A protein surface rich in lysine and arginine poses a problem of balance. A partner must offset enough charge to repay the loss of bound water, while also fitting the nonpolar patches between the charges. The bacterial DUF5655 domain-containing protein offers such a surface, and the binder here is a helical miniprotein of 87 residues. All structures and binding effects are computed predictions, not experimental measurements.

Target sequence: MVETQITIDSHFQGKGENVKVIYDRLLSSLRAFGHVHEAPKKGSIHLDHKSGFAGVYLRKNHILLHFRTEYAIDSSRIQKQQQLSARRFKHTVRLDGTSQIDSELLSWLKNAYLLAS

Starting binder: SKEEEYEELEKEFEKLDFIYDILDIKIDRLRRYLKRLRKENGEDEEGEYSEEEQALYVILDILKIKREKTSEKMDKVEDKMEKLQKQ

This is the structural model for those sequences.
Amino acid sequence: MVETQITIDSHFQGKGENVKVIYDRLLSSLRAFGHVHEAPKKGSIHLDHKSGFAGVYLRKNHILLHFRTEYAIDSSRIQKQQQLSARRFKHTVRLDGTSQIDSELLSWLKNAYLLAS
Amino acid sequence: SKEEEYEELEKEFEKLDFIYDILDIKIDRLRRYLKRLRKENGEDEEGEYSEEEQALYVILDILKIKREKTSEKMDKVEDKMEKLQKQ
């Protein structure tokens, strides 16, 4: 029997074509901050610098993006927010298209990226 | 029912995900502390670890093992959920 390997590409099986377009744009934008390592897990793709700064869950037609900041973000774009400690908050943002990868989102992700330095 | 079993697995995954996040934060904090400690101890000249540094690296390794075991548990939960959807 052939064992299925968990790869970045395997996460896109069964997903709409736009999902890869969104992911590739997100990754490209994040790499403007510096080094980003893709760590594919069974159910998600972790994005690492020195440590993990974001998690990506691929759905059929969208992406759920998780990241941690030192502050609670007050925005309707935050679908879910969970306080992990006094100065760490995990946020979930839904991405339906590349236009949502804008300067606001990237400013939040820059905070997450720098925390993982 | 399958629906109830799936929901229970989702709850278990969420618990493990939270534990994973907590471990990840602790590992990052300890890693940063060790980086500062080695710099203060003049690592750029010698490279040998003090007794304190050695002990903290053991703790860091233990946390990393716990994080990996949590990740493995999460994988098993996802496997079960995937199998339920195929039935």

At the start, the binder's first helix lies against target strands. Its Asp17, Asp21 and Asp24 form salt bridges in the region of target Lys90 and Arg68, while its Phe18, Ile22 and Ile25 cover target Leu84. The second helix meets target Lys42 through Asp75 and Asp79. Each variant is compared with the parent, the best design so far. Substitutions always refer to the binder.

The variant p.Phe13Tyr + p.Ser71Gln ranks better and becomes the parent. Neither original residue holds a lasting contact. On the first helix, Tyr13 now rests against target Tyr57 and hydrogen-bonds to it, as its added hydroxyl allows. On the second, the longer Gln71 reaches target Lys41, and binder Glu78 settles against target Gly43. Either substitution could account for the gain.

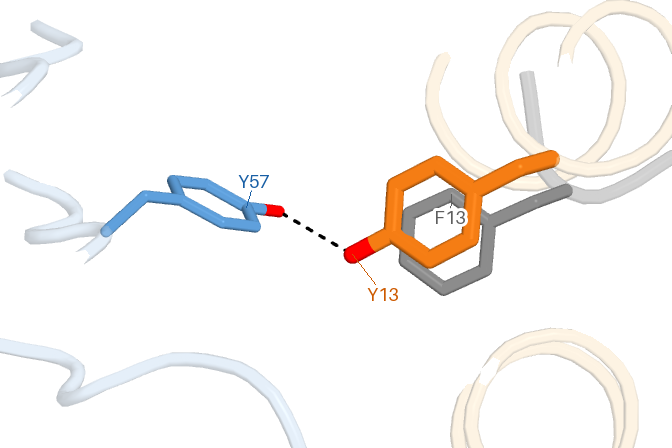
The p.Phe13Tyr substitution beside target Tyr57, with the old side chain gray, the new one orange and target residues blue. Dashes in these pictures mark polar contacts in a single prediction; the text follows the consensus of the predictions, so the two can differ.

With p.Asp28Leu, predicted affinity holds steady, and the parent is kept. This first-helix position trades a hydrogen bond to target Ser51 for nonpolar contact with target Ala116, apparently an even exchange.

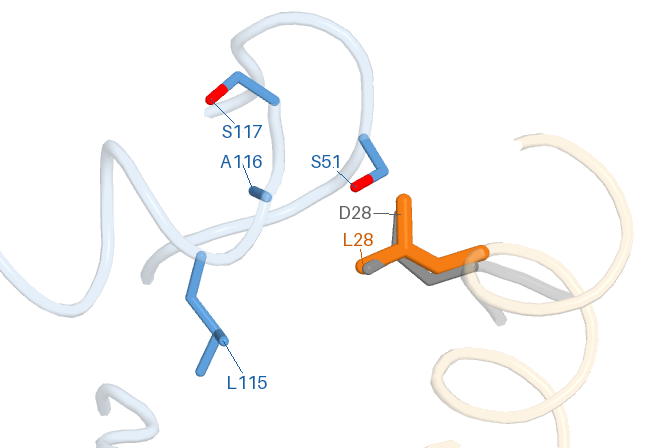
The p.Asp28Leu substitution with target Ser51, Leu115, Ala116 and Ser117.

Predicted affinity rises with p.Glu78His, which is carried forward. Where the glutamate touches only target Gly43, histidine lies against Lys42 as well. The flat ring may fit this loop more closely, enough to outweigh the loss of a salt bridge from binder Glu82 to Lys42.

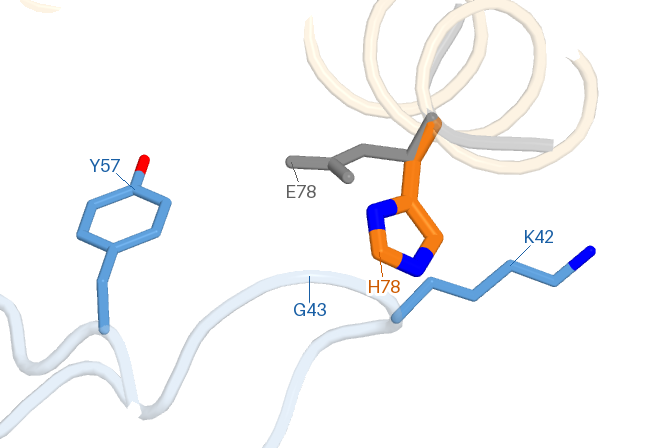
The p.Glu78His substitution with target Lys42, Gly43 and Tyr57.

The variant p.Arg29Leu ranks level with the parent and is set aside. Arginine only grazes target Ser85, and leucine only grazes target Arg88, suggesting that this first-helix position is peripheral. Elsewhere, binder Asp28 gains contact with target Ser51, while binder Lys35 approaches the like charge of target Lys50.

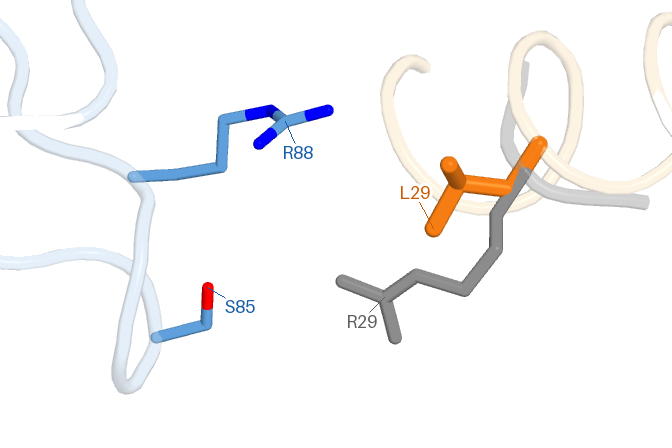
The p.Arg29Leu substitution with target Ser85 and Arg88.

For p.Phe18Tyr + p.Asp75Arg, predicted affinity falls sharply. The variant cannot be placed reliably on the target, so its contacts are unknown. In the parent, Phe18 covers target Leu84 and Asp75 lies against target Lys42. An arginine beside that lysine could be repelled, though the added hydroxyl at position 18 may also cost something.

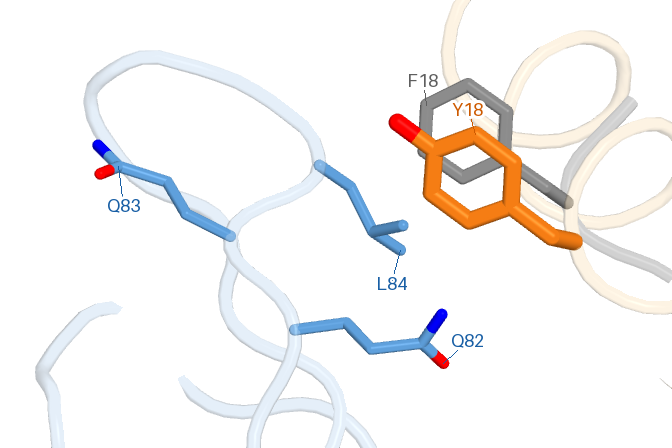
The p.Phe18Tyr substitution with target Gln82, Gln83 and Leu84.

The pair p.Asp17Ser + p.Asp21Ile ranks far worse, with no dependable binding geometry. Both parental aspartates pair with target Lys90, and Asp21 also bridges to target Arg68. Neither serine nor isoleucine can offset a positive charge, a likely reason for the loss, although their separate effects are unresolved.

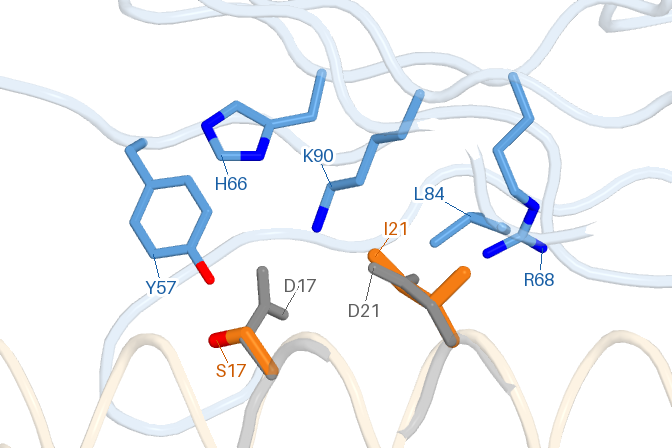
The p.Asp17Ser + p.Asp21Ile variant, laid onto the parent's pose, with target Tyr57, His66, Arg68, Leu84 and Lys90.

A large fall in predicted affinity follows p.Arg32Ile + p.Asp75His. Binder Arg32, on the first helix, hydrogen-bonds to the backbone of target Leu115 and Ser117, whereas isoleucine has no side-chain donor and loses touch with the target. His75 stays against target Lys42 and gains a hydrogen bond to its backbone, but lacks the negative charge. Either loss may matter.

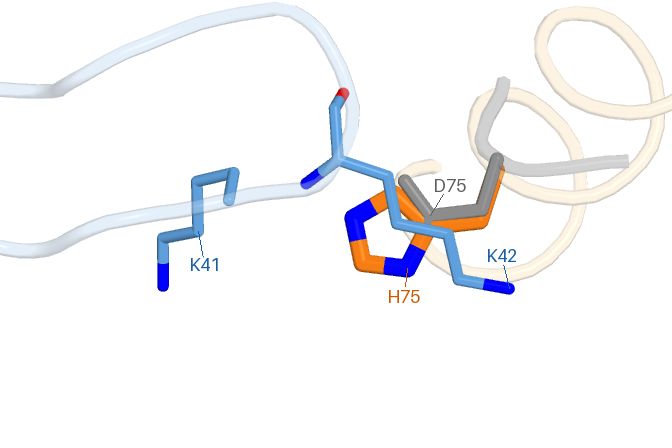
The p.Asp75His substitution with target Lys41 and Lys42.

The variant p.Asp17Leu + p.Asp75Glu ranks much worse, and its placement is uncertain. Leucine cannot replace the salt bridge from Asp17 to target Lys90. Glutamate preserves the charge next to target Lys42, but its extra length could disturb the fit, so the fall cannot be assigned to position 17 alone.

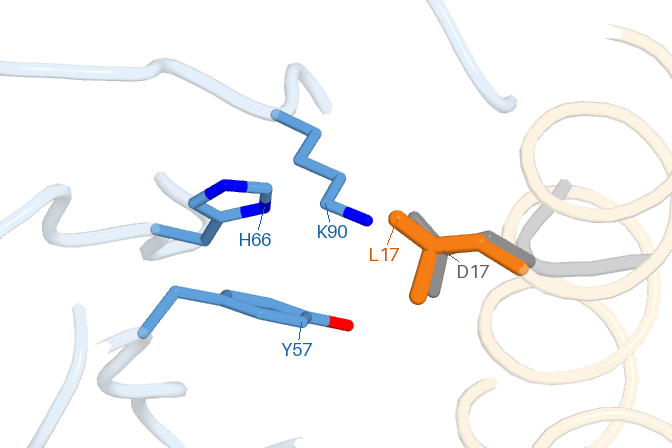
The p.Asp17Leu substitution, laid onto the parent's pose, with target Tyr57, His66 and Lys90.

Little changes in the ranking with p.Ile22Gln + p.Arg29Gln, and the parent stands. Ile22 gives up its nonpolar contact with target Leu84, but the new amide hydrogen-bonds to that residue's backbone, perhaps in compensation. Gln29 loses only a glancing contact with target Ser85.

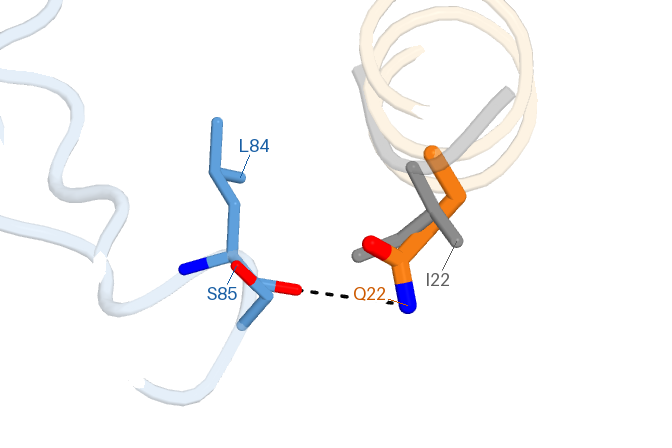
The p.Ile22Gln substitution with target Leu84 and Ser85.

The substitution p.Gln54Ile leaves predicted affinity essentially unchanged and is not adopted. Neither side chain at this second-helix position engages the target. The hydrogen bond from binder Arg32 to target Ser117 disappears without evident cost.

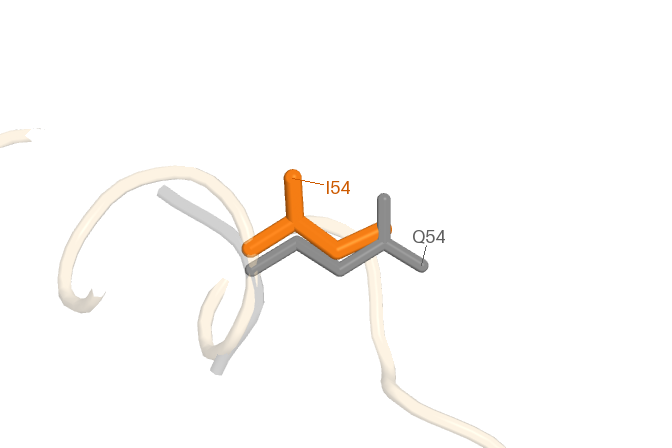
The p.Gln54Ile substitution, with no target residue close enough to be drawn.

With p.Tyr13Leu + p.Glu14Leu, the design ranks far worse. Tyr13's ring contact and hydrogen bond with target Tyr57 vanish, as does Glu14's light contact with target Lys80, and neither leucine replaces them. The disturbance spreads: binder Arg32 nears the like charge of target Arg88, and binder Asp79 loses its close fit against target Lys42. New backbone hydrogen bonds from binder Arg31 and Asp75 apparently do not compensate.

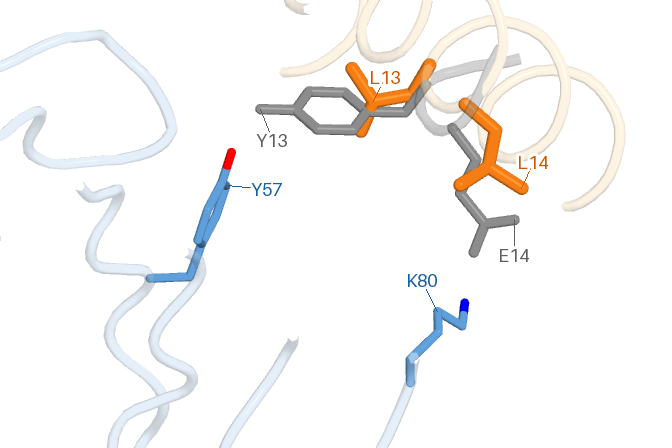
The p.Tyr13Leu + p.Glu14Leu substitutions with target Tyr57 and Lys80.

The combination p.Ile25Val + p.Lys26Gln + p.Asp44Ala ranks better and becomes the parent. The smaller valine keeps isoleucine's contacts with target Arg68, Leu84 and Arg88. Gln26 brushes target Ser85 and removes a positive charge near a basic surface, while loop position 44 remains out of contact. Binder Asp17 takes over from Tyr13 in hydrogen-bonding to target Tyr57, and binder Asp28 rests against target Ser51. A subtly better seating is plausible, but no single substitution can be credited.

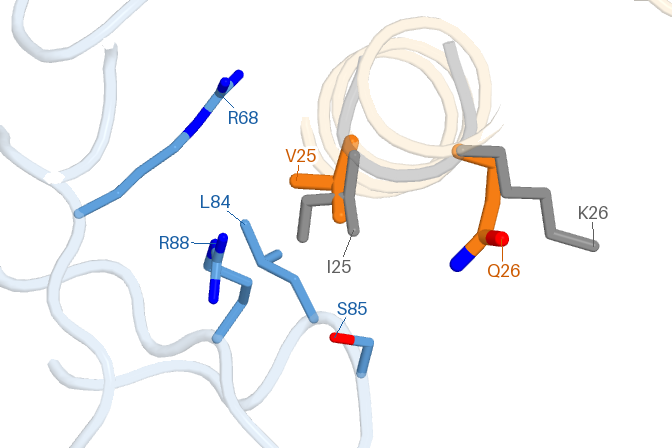
The p.Ile25Val + p.Lys26Gln substitutions with target Arg68, Leu84, Ser85 and Arg88.

Reversing a charge with p.Arg29Asp has no clear effect on predicted affinity, so the parent remains. Unlike the arginine, aspartate forms a salt bridge with target Arg88, but the bridge from binder Glu14 to target Lys80 is lost. The two changes may cancel.

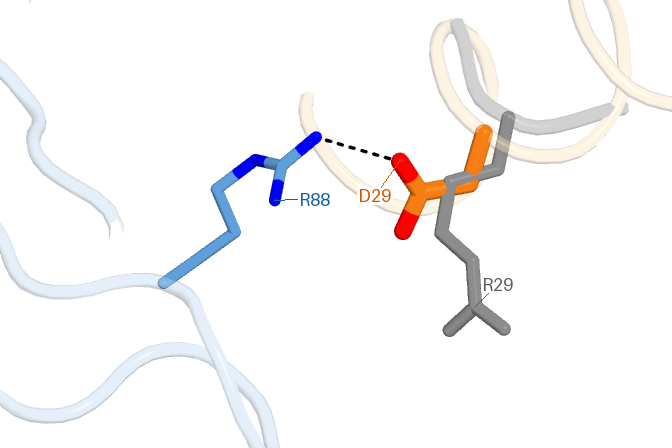
The p.Arg29Asp substitution with target Arg88.

The variant p.Arg32Lys ties with the parent and is not kept. Lysine retains the hydrogen bond to the backbone of target Leu115, though it loses the one to Ser117 and sits near target Arg88. A long, positively charged donor seems sufficient here.

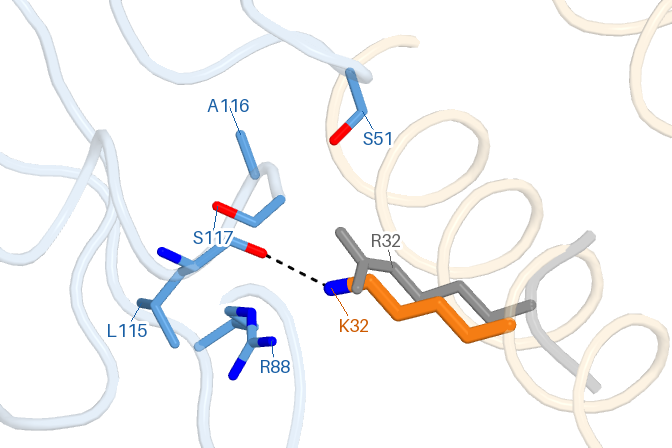
The p.Arg32Lys substitution with target Ser51, Arg88, Leu115, Ala116 and Ser117.

Predicted affinity falls with p.Asp28Thr + p.Arg32His. Threonine hydrogen-bonds to target Ser51, which the aspartate merely touches, but histidine only skims target Leu115 and Ser117 and makes neither of arginine's hydrogen bonds. Binder Phe18 also leaves target Gln82. Since position 28 has tolerated leucine, histidine's shorter reach is the likelier cause.

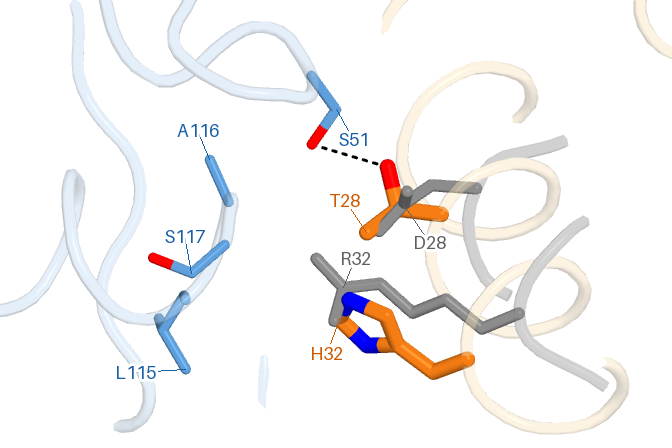
The p.Asp28Thr + p.Arg32His substitutions with target Ser51, Leu115, Ala116 and Ser117.

The variant p.Asp17Glu + p.Arg29Asp + p.Lys73Leu ranks alongside the parent without displacing it. Glu17 preserves the salt bridge to target Lys90 and the hydrogen bond to target Tyr57, suggesting that charge matters more than length here. Asp29 again pairs with target Arg88 as binder Glu14 loses target Lys80. Position 73, on the second helix, stays clear of the target.

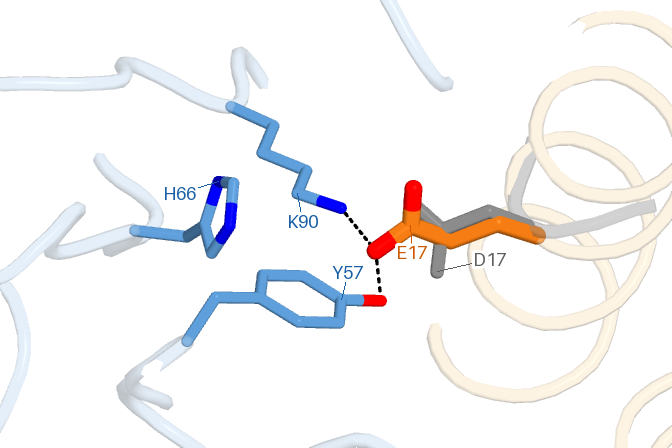
The p.Asp17Glu substitution with target Tyr57, His66 and Lys90.

For p.Glu14Asp + p.Asp21Glu, predicted affinity barely moves, and the parent is retained. The shorter Asp14 still pairs with target Lys80. The longer Glu21 keeps the bridge to target Arg68 and still touches Leu84 and Lys90, though it no longer forms a salt bridge with the latter. Both positions appear to accept either acid.

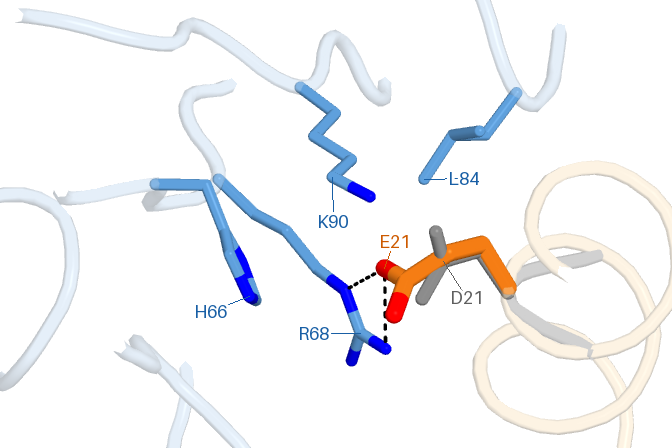
The p.Asp21Glu substitution with target His66, Arg68, Leu84 and Lys90.

The pair p.Phe18His + p.Ile22Val ranks about the same and is set aside. Valine maintains contact with target Leu84, while histidine replaces phenylalanine's firm contact with target Gln82 and Leu84 by a light touch along that strand. The contacts do not explain why this loosening costs so little.

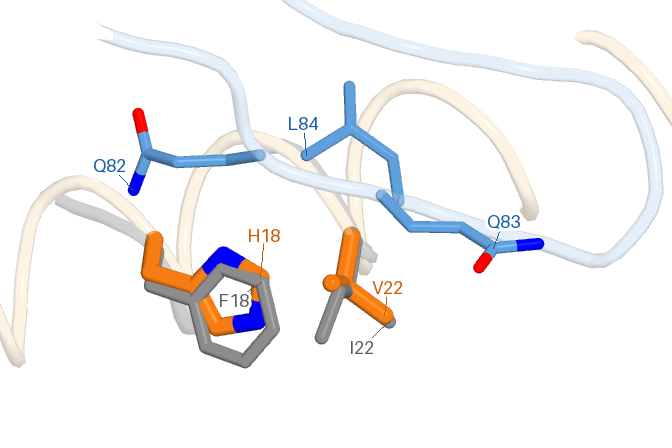
The p.Phe18His + p.Ile22Val substitutions with target Gln82, Gln83 and Leu84.

With p.Asp75Glu + p.Asp79Pro, predicted affinity falls steeply. Glu75 still lies against target Lys42, but proline abandons Asp79's contact and salt bridge with that lysine. Lacking a backbone amide hydrogen, proline may also distort the second helix. Binder Asp28 loses target Ser51 too, and a contribution from Glu75 cannot be excluded.

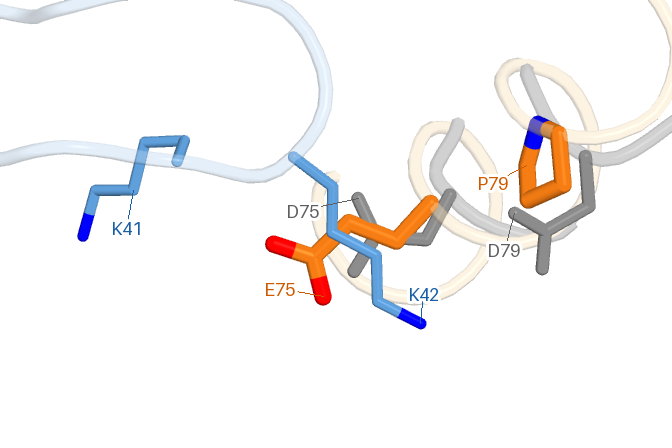
The p.Asp75Glu + p.Asp79Pro substitutions with target Lys41 and Lys42.

The best design overall carries p.Phe13Tyr + p.Ile25Val + p.Lys26Gln + p.Asp44Ala + p.Ser71Gln + p.Glu78His. It ranks far better than the start, and its interface is predicted with confidence.

Final binder: SKEEEYEELEKEYEKLDFIYDILDVQIDRLRRYLKRLRKENGEAEEGEYSEEEQALYVILDILKIKREKTQEKMDKVHDKMEKLQKQ

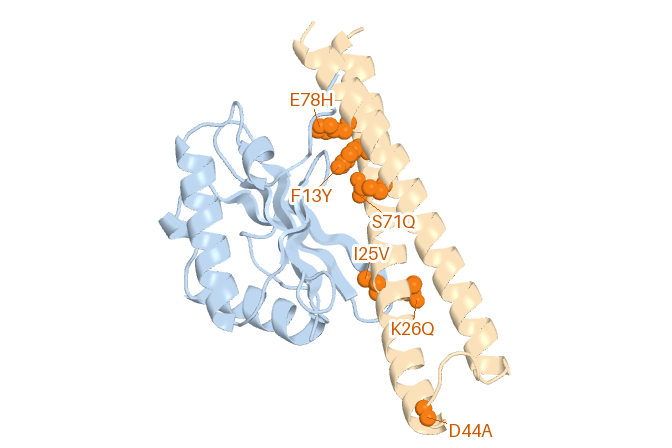
The final complex, with the target pale blue, the binder pale orange and side chains that differ from the start as orange spheres.

For this target, the predictions favor a first helix that presents acids to the basic strands. Binder positions 17 and 21 take aspartate or glutamate, facing target Lys90 and Arg68, supported by Asp24 and by an acid at 14 near target Lys80. Tyrosine at binder position 13 suits target Tyr57. Binder Phe18, Ile22 and Val25 cover target Leu84, with some latitude in size and polarity. Position 32 favors arginine or lysine, long enough to donate hydrogen bonds to the target backbone at Leu115, whereas positions 29 and 54 are permissive.

On the second helix, the predictions favor Asp75, His78 and Asp79 around target Lys42. Every variant that replaces Asp75 ranks far worse, although each has another substitution too. The changes to avoid, all likewise inferred from combined substitutions, are neutralizing positions 17 and 21, putting leucines at 13 and 14, shortening the donor at 32, and placing a positive charge or a proline opposite Lys42.